# Designing an antibody Fv against a DUF4258 protein

The target was a DUF4258 domain-containing protein from Methanomicrobiales.

Target sequence: MRNISTDDLLSAIRVGEIIESYPDDEPCPSLLMLGFICDHAYHVVLGICDDHLRVITAYVPDDEHWIDTRTRRKKE

Starting design: VH: EVQLVQSGAEVKKPGESLKISCKGSGYDSDLLVIGWVRQMPGKGLEWMGNIFVFFGFPRYSEKFKVQVTISADKSISTAYLQWSSLKASDTAMYYCARYHQDGGSFHYYDVWGQGTLVTVSS VL: DIVMTQTPLSLSVTPGQPASISCRSSQSLLKSDGKNYLHWYLQKPGQSPQLLIYEASNRASGVPDRFSGSGSGTDFTLKISRVEAEDVGVYYCMQTRQLPLTFGQGTKVEIK

Predicted complex (target, then binder):
Amino acid sequence: MRNISTDDLLSAIRVGEIIESYPDDEPCPSLLMLGFICDHAYHVVLGICDDHLRVITAYVPDDEHWIDTRTRRKKE
Amino acid sequence: EVQLVQSGAEVKKPGESLKISCKGSGYDSDLLVIGWVRQMPGKGLEWMGNIFVFFGFPRYSEKFKVQVTISADKSISTAYLQWSSLKASDTAMYYCARYHQDGGSFHYYDVWGQGTLVTVSS
Amino acid sequence: DIVMTQTPLSLSVTPGQPASISCRSSQSLLKSDGKNYLHWYLQKPGQSPQLLIYEASNRASGVPDRFSGSGSGTDFTLKISRVEAEDVGVYYCMQTRQLPLTFGQGTKVEIK
Repeated sequence: MRNISTDDLLSAIRVGEIIESYPDDEPCPSLLMLGFICDHAYHVVLGICDDHLRVITAYVPDDEHWIDTRTRRKKE
Repeated sequence: EVQLVQSGAEVKKPGESLKISCKGSGYDSDLLVIGWVRQMPGKGLEWMGNIFVFFGFPRYSEKFKVQVTISADKSISTAYLQWSSLKASDTAMYYCARYHQDGGSFHYYDVWGQGTLVTVSS
Repeated sequence: DIVMTQTPLSLSVTPGQPASISCRSSQSLLKSDGKNYLHWYLQKPGQSPQLLIYEASNRASGVPDRFSGSGSGTDFTLKISRVEAEDVGVYYCMQTRQLPLTFGQGTKVEIK
């Protein structure tokens, strides 16, 4: 993510799917996107602002926190 | 190079449903953010809302939020504008337009569809 | 909502003479990136709107040099240095600084 051009990131997430939504996030609503690059899952937290997108964070989901890359595990 | 093609004109009666379409194309990095703009006969332009076609994420003007549904089918790069029950006051020209995308920024509409005339009369 | 106010609402111009259209916004359209999120469109009779000027002062591709935009913040102007017959139609300013997107009322330009 940090060394990826904005165009490359947008291309990758455009085929992704929304797995969580955070409509009350500040400064603007945000989405957790799941995408795949060469069969590897990536999560991108994306802010949807009035006139631009913000990449808040990007990471590889791990099995400790996620089931099948899509469902957040509930830990007590 | 980039074009937006809208579905054809419609003549409807009050109470009928309608779904009109706007098909576009874009670059691999183009999220295809499509806005819908209403122009009532002899009137100005009104923004109704937009949608990120490849996310399926709509945003609405408050005036239109409960009157229409904006949706998309990303497999065919198409945005839709839909009424469940048309009124005579929905008679208007409806344009779709694409945001010029500069990286992750959206600054202006650079491409417009040809318009879809919707006539609702008894 | 950002209210966009155009003046005049109608303009009758002798061919070859200049024309000027004003657009005022209820809030600043200047963002921290140094850009004004104000754009001008022309809707010729029977046609879709077409982009003339983006971000206050940049001409869109294919737009003749006789069109120019200026202004910043809340006050913007579209100028046509020499009006031609093909310039007739309704001119709209539009802001994209924030949702909902809003247009001015339009300025109808006619040839005398």

The site combined a helical face (Thr6, Leu9, Leu10, Ile13, Arg14), hydrophobic strand residues (including Leu31, Ile48, Leu53 and Val55) and an acidic loop (Asp50, Asp51). Every structure and binding outcome here was predicted, with no experimental measurement behind it.

Binder residues are marked HC (heavy chain) or LC (light chain) and numbered sequentially along each chain; unmarked residues belong to the target. Each candidate was built on, and compared with, the best design so far.

## HC serine 29 to glycine, leucine 31 to proline, phenylalanine 57 to aspartate; LC leucine 99 to phenylalanine

In CDR-H1, HC Ser29 had no stable contact, while HC Leu31 lay against Leu10 and Arg14. HC Phe57 (CDR-H2) covered target Leu31 and Ile48, and LC Leu99 (CDR-L3) met Asp50. The predicted loss was large. No reliable pose emerged, though proline may have distorted its loop, and aspartate probably suited the hydrophobic patch poorly.

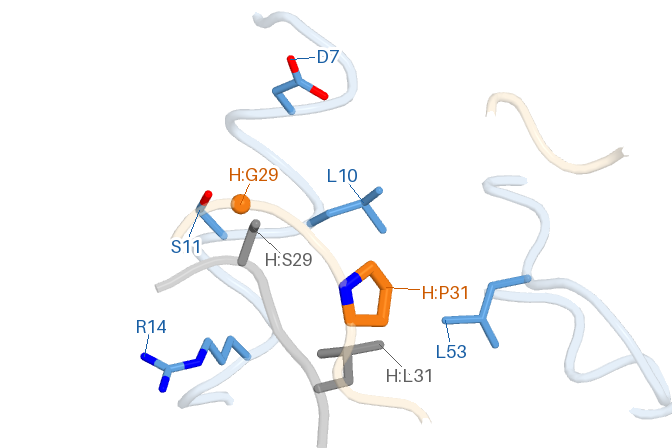
HC leucine 31 to proline and serine 29 to glycine near Leu10 and Arg14, with old side chains gray, new ones orange and target residues blue. Only one of the repeated predictions is pictured each time, with dashes for its possible hydrogen bonds; some don't hold up in repeat predictions, and the text doesn't count them.

## HC phenylalanine 57 to valine

This change removed the ring resting on target Leu31 and Ile48. Predicted binding was essentially unchanged. Valine still reached Ile48, suggesting that a small hydrophobic side chain sufficed, but the starting design was retained.

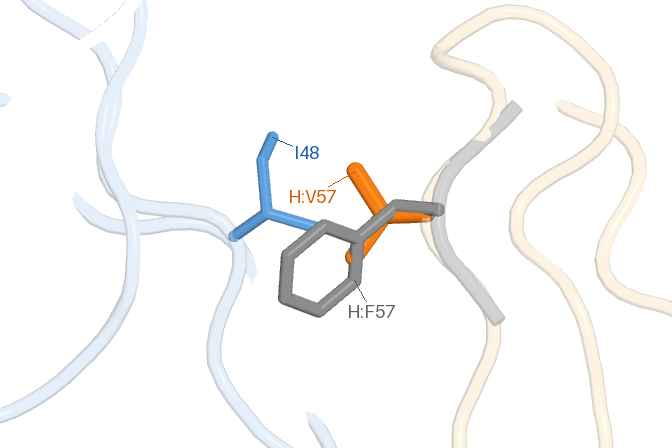
HC phenylalanine 57 to valine beside Ile48, with the old binder overlaid on the new pose.

## LC glutamine 98 and leucine 99 to asparagine

In CDR-L3, LC Gln98 grazed Asp50, while LC Leu99 pressed against it and offered a backbone hydrogen bond. The candidate tied in silico and was not kept. LC Asn98 made no lasting contact and LC Asn99 met Asp50 without that bond, which therefore seemed dispensable.

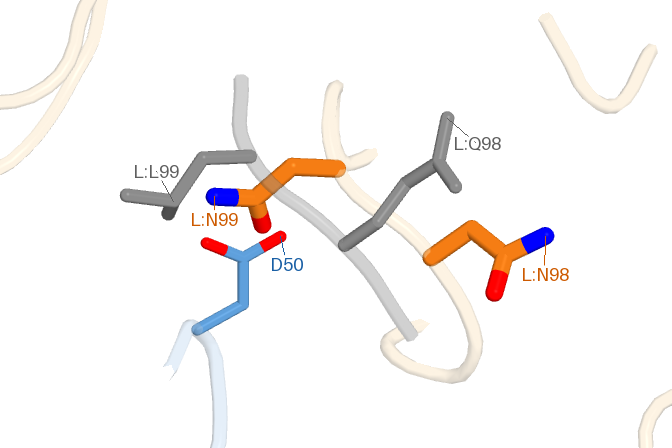
LC glutamine 98 and leucine 99 to asparagine near Asp50.

## HC tyrosine 27 to isoleucine; LC leucine 99 to valine

HC Tyr27 (CDR-H1) had only brushed Arg14, and LC Leu99 had rested on Asp50. Predicted binding was reduced. Without a trustworthy pose, contacts could not explain why.

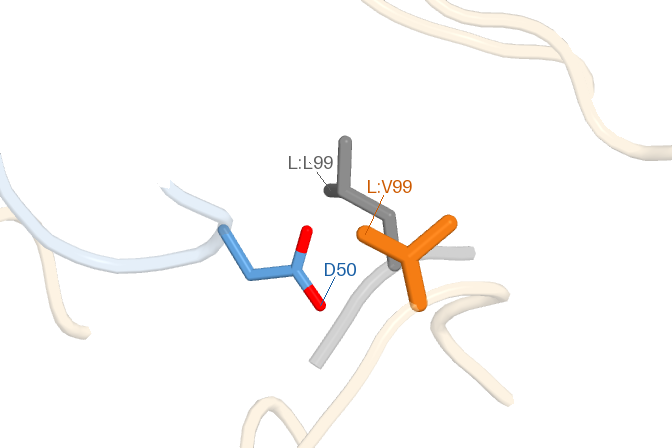
LC leucine 99 to valine beside Asp50.

## HC tyrosine 27 to arginine, phenylalanine 52 to leucine, phenylalanine 57 to isoleucine, glycine 103 to asparagine

The CDR-H2 phenylalanines together covered target Leu31, Ile48 and Leu53. HC Tyr27 skimmed Arg14, and HC Gly103 (CDR-H3) skimmed Leu10. This candidate underperformed in silico, and its pose was uncertain. Since HC position 57 had tolerated valine, losing the HC Phe52 ring was one plausible cause.

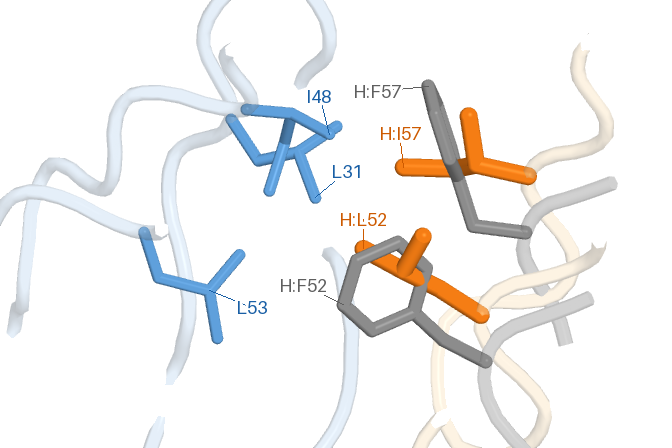
HC phenylalanine 52 to leucine and phenylalanine 57 to isoleucine near target Leu31, Ile48 and Leu53.

## HC glycine 104 to leucine

HC Gly104, in CDR-H3, held Leu53 only through a hydrogen bond between backbones. The change brought a large predicted gain and became the best design so far. Leucine preserved the bond and settled against Leu10 and Leu53. It probably filled hydrophobic space between helix and strand that glycine, lacking a side chain, had left empty.

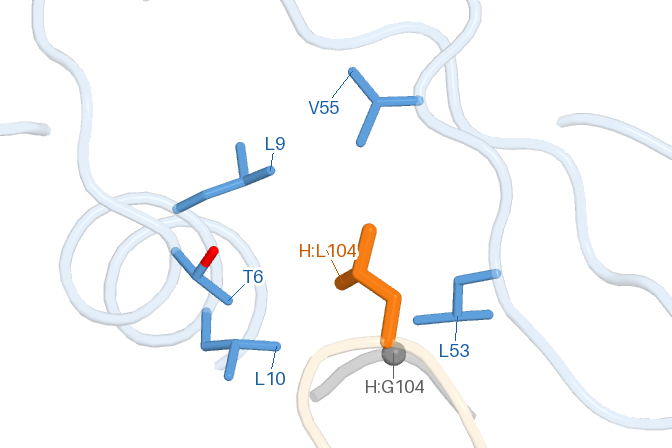
HC glycine 104 to leucine among Thr6, Leu9, Leu10, Leu53 and Val55.

## HC phenylalanine 54 to asparagine, phenylalanine 57 to valine, glutamine 101 to serine; LC arginine 97 to lysine

In CDR-H2, HC Phe54 leaned on Arg14 and HC Phe57 on Ile48. HC Gln101 (CDR-H3) just reached Leu10, as LC Arg97 (CDR-L3) did Asp51. A predicted loss followed. HC Asn54 only grazed Arg14 and HC Ser101 lost touch, while HC Val57 still met Ile48 and LC Lys97 stayed marginal. Thinner coverage of the helix may have contributed.

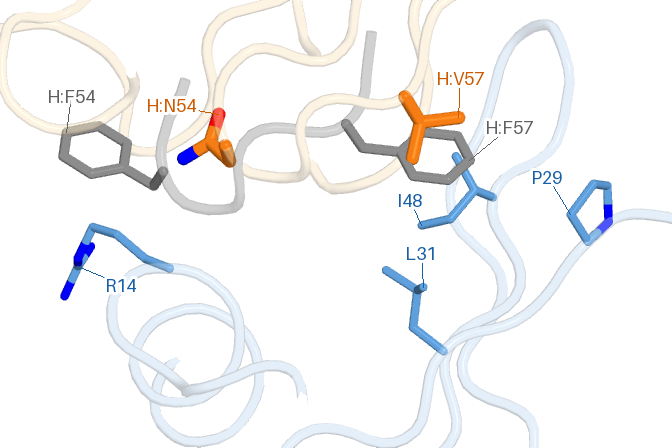
HC phenylalanine 54 to asparagine and phenylalanine 57 to valine near Arg14 and Ile48.

## HC glutamine 101 to arginine, glycine 103 to aspartate, leucine 104 to asparagine; LC tyrosine 37 to arginine

HC Gln101 and HC Gly103 skirted the helix, HC Leu104 spanned Leu10 and Leu53, and LC Tyr37 (CDR-L1) lay against Asp51. Predicted binding fell, despite a new salt bridge from LC Arg37 to Asp51. HC Arg101 and HC Asp103 made little or no contact. HC Asn104 held Leu53 but released Leu10, consistent with a polar amide fitting this hydrophobic space poorly.

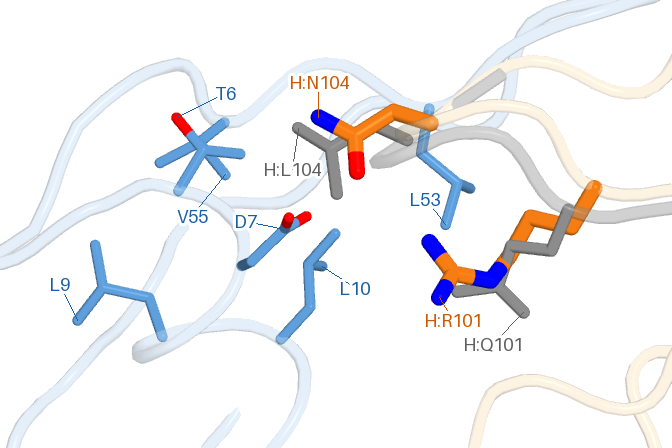
HC leucine 104 to asparagine and glutamine 101 to arginine near Asp7, Leu10 and Leu53.

## HC glycine 103 to leucine; LC lysine 31 to tyrosine

HC Gly103 lightly touched Thr6 and Leu10. LC Lys31 (CDR-L1) formed a salt bridge with Asp51 and a hydrogen bond with His52. Predicted binding was sharply reduced. HC Leu103 added no contact, and LC Tyr31 merely brushed His52. Removing the positive charge beside the acidic loop was the likelier cause, although it was not tested alone.

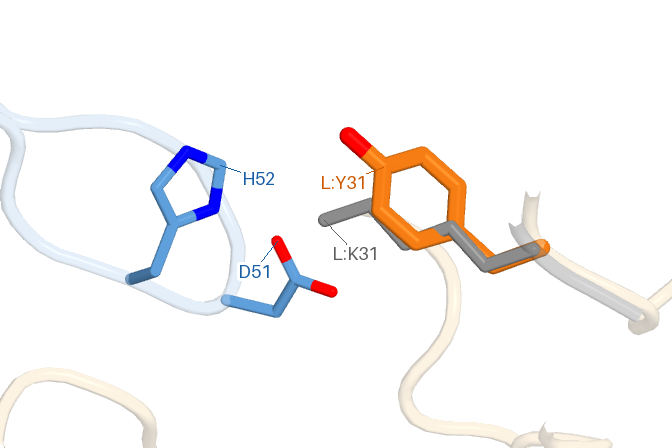
LC lysine 31 to tyrosine beside Asp51 and His52.

## HC tyrosine 27 to aspartate, phenylalanine 54 to glutamine, phenylalanine 106 to histidine; LC leucine 99 to arginine

HC Phe106 (CDR-H3) lay across Asp51, His52 and Leu53, its backbone bonded to that of Asp51. HC Phe54 and, faintly, HC Tyr27 touched Arg14; LC Leu99 touched Asp50. The candidate underperformed badly in silico. HC Asp27 lost contact, yet HC His106 kept the same partners, HC Gln54 bonded to the Arg14 backbone, and LC Arg99 formed a salt bridge with Asp50. These contacts explained little, though burying more polar groups may have been costly.

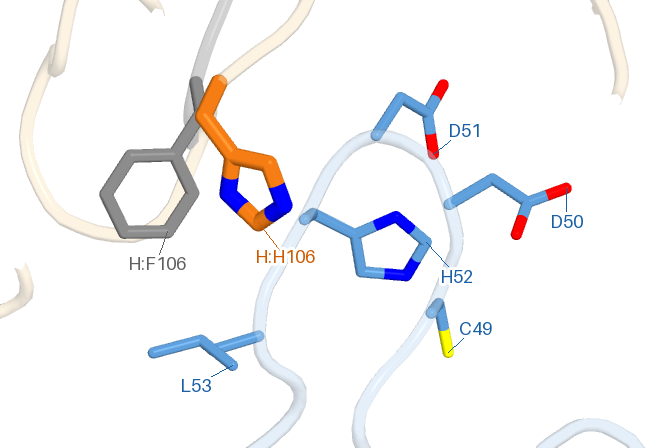
HC phenylalanine 106 to histidine beside Asp51, His52 and Leu53.

## HC leucine 31 to isoleucine, leucine 104 to phenylalanine

HC Leu31 sat against Leu10, Ile13 and Arg14, and HC Leu104 against Leu10 and Leu53. Predicted binding improved, and both changes were carried forward. HC Ile31 met Leu10, Arg14 and Leu53. HC Phe104 kept the earlier contacts and backbone bond while extending to Thr6, Leu9 and Val55. The ring probably filled the space more completely, but its share of the gain was not isolated.

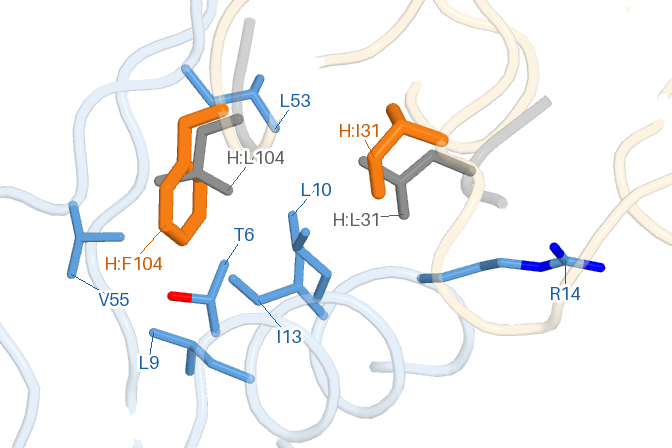
HC leucine 104 to phenylalanine and leucine 31 to isoleucine among Leu9, Leu10, Arg14, Leu53 and Val55.

## HC phenylalanine 54 to asparagine, phenylalanine 57 to valine, arginine 59 to tyrosine, tyrosine 99 to lysine

HC Phe54 rested on Arg14, and HC Phe57 on Pro29 and Ile48. HC Arg59 (CDR-H2) bonded to the Ile48 backbone and formed a salt bridge with Asp50, which HC Tyr99 (CDR-H3) scarcely reached. This candidate outperformed the best design so far in silico and replaced it.

HC Tyr59 retained the hydrogen bond and lay along Ile48, Cys49 and Asp50, while HC Phe52 gained Cys49 and Asp50. HC Val57 held Ile48; HC Asn54 and HC Lys99 made only glancing contacts. Closer packing, perhaps helped by lysine's charge near the acidic loop, could account for the gain.

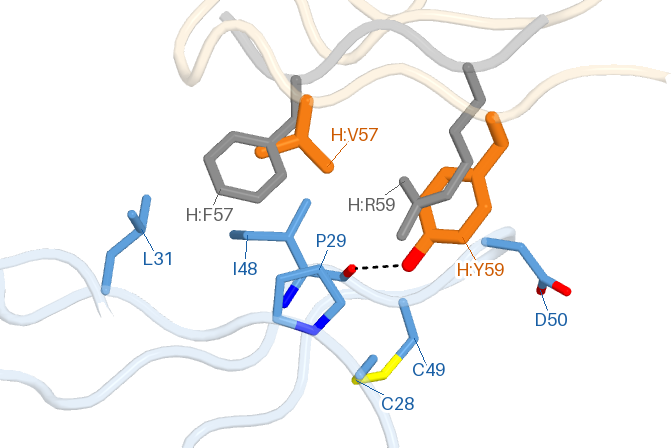
HC arginine 59 to tyrosine and phenylalanine 57 to valine near Ile48, Cys49 and Asp50.

## HC asparagine 54 to glutamate, valine 57 to tyrosine, tyrosine 59 to tryptophan, lysine 99 to histidine

HC Asn54 bordered Arg14 and Ile18, and HC Lys99 the acidic loop. HC Val57 touched Ile48, and HC Tyr59 ran from Ile48 to Asp50. The result was a large predicted loss. HC Trp59 reached Cys28 and Pro29 but gave up Ile48, including the hydrogen bond. HC Tyr57 added target Leu31, HC Glu54 stayed peripheral and HC His99 lost contact. The enlarged neighbouring side chains may have fitted the strand poorly.

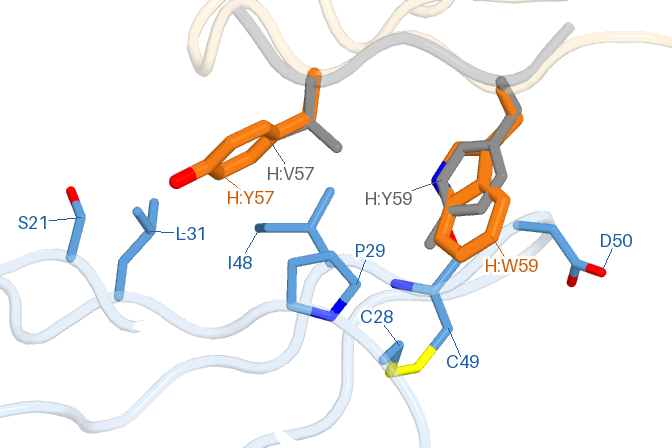
HC tyrosine 59 to tryptophan and valine 57 to tyrosine near Cys28, Pro29 and Ile48.

## HC isoleucine 31 to asparagine, valine 57 to leucine

HC Ile31 leaned on Arg14, and HC Val57 on Ile48. Predicted binding declined. HC Leu57 added Pro29, but HC Asn31 only skimmed Ile13, Arg14 and Leu53, suggesting that nonpolar packing against the helix mattered.

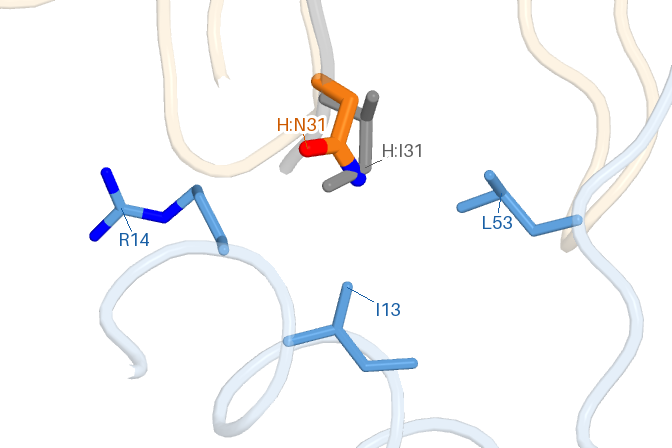
HC isoleucine 31 to asparagine near Ile13, Arg14 and Leu53.

## HC phenylalanine 52 to histidine, tyrosine 59 to arginine

Both old rings covered Ile48, Cys49 and Asp50, and HC Phe52 also reached Leu53. The pair of changes underperformed in silico. HC His52 bonded to the Cys49 backbone but lost Leu53; HC Arg59 kept its bond to Ile48 without packing there. New polar links from HC Asn50 and HC Lys99 to Asp50 apparently could not replace the hydrophobic contact.

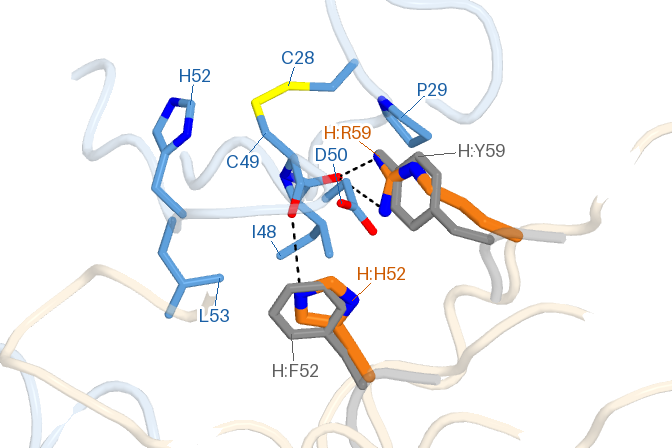
HC phenylalanine 52 to histidine and tyrosine 59 to arginine near Ile48, Asp50 and Leu53.

## HC isoleucine 31 and asparagine 54 to phenylalanine, phenylalanine 104 to glycine; LC leucine 99 to valine

HC Ile31 and, weakly, HC Asn54 touched Arg14. HC Phe104 lay between helix and strand, and LC Leu99 against Asp50. Predicted binding was reduced. Both new rings contacted the helix and LC Val99 still met Asp50, but HC Gly104 retained only its backbone bond. Emptying that space probably outweighed the added packing.

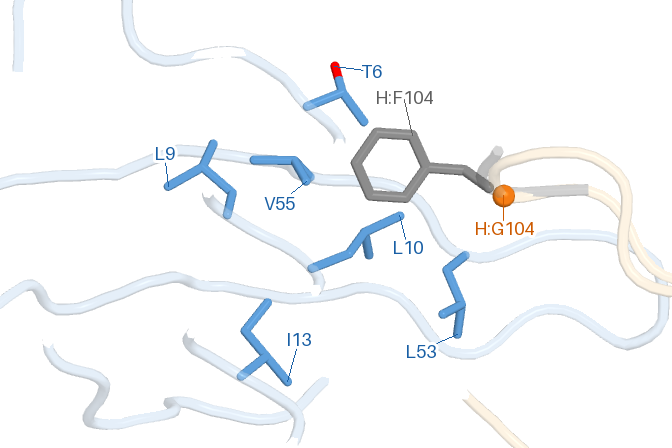
HC phenylalanine 104 to glycine among Thr6, Leu9, Leu10, Leu53 and Val55.

## The best design and what the predictions favored

The best design overall carried HC leucine 31 to isoleucine, phenylalanine 54 to asparagine, phenylalanine 57 to valine, arginine 59 to tyrosine, tyrosine 99 to lysine and glycine 104 to phenylalanine. It far outperformed the start in silico, with a confidently modelled interface.

Final design: VH: EVQLVQSGAEVKKPGESLKISCKGSGYDSDILVIGWVRQMPGKGLEWMGNIFVNFGVPYYSEKFKVQVTISADKSISTAYLQWSSLKASDTAMYYCARKHQDGFSFHYYDVWGQGTLVTVSS VL: DIVMTQTPLSLSVTPGQPASISCRSSQSLLKSDGKNYLHWYLQKPGQSPQLLIYEASNRASGVPDRFSGSGSGTDFTLKISRVEAEDVGVYYCMQTRQLPLTFGQGTKVEIK

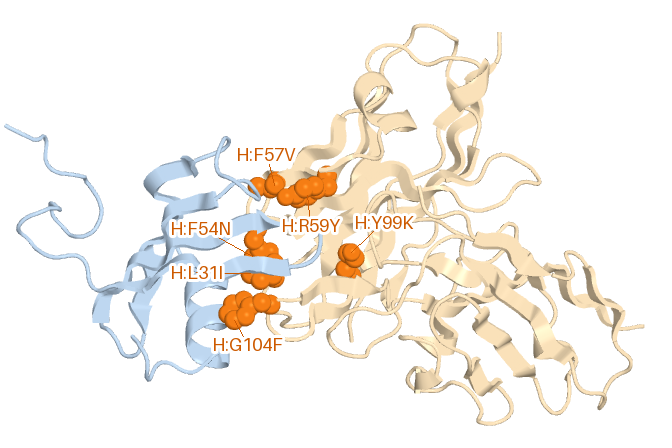
The final complex, with the target pale blue, the binder pale orange and side chains that differ from the start as orange spheres.

Most clearly, the predictions favored a large hydrophobic side chain at HC position 104, between Leu10 and Leu53, with its backbone bonded to Leu53. The best design also covered the strands with HC Phe52, HC Phe55 (never varied) and HC Phe106. Evidence from combined changes favored HC Tyr59 along Ile48, an aliphatic residue at HC position 31 against Arg14, and a positive LC Lys31 beside Asp51. HC position 57 tolerated valine, and LC position 99 asparagine.

The choices to avoid, by the same predictions, were glycine or asparagine at HC position 104 and, less certainly, polar replacements at HC positions 31, 52 and 106, extra bulk at both HC positions 57 and 59, and removal of LC Lys31. Added salt bridges did not rescue candidates that gave up central hydrophobic side chains.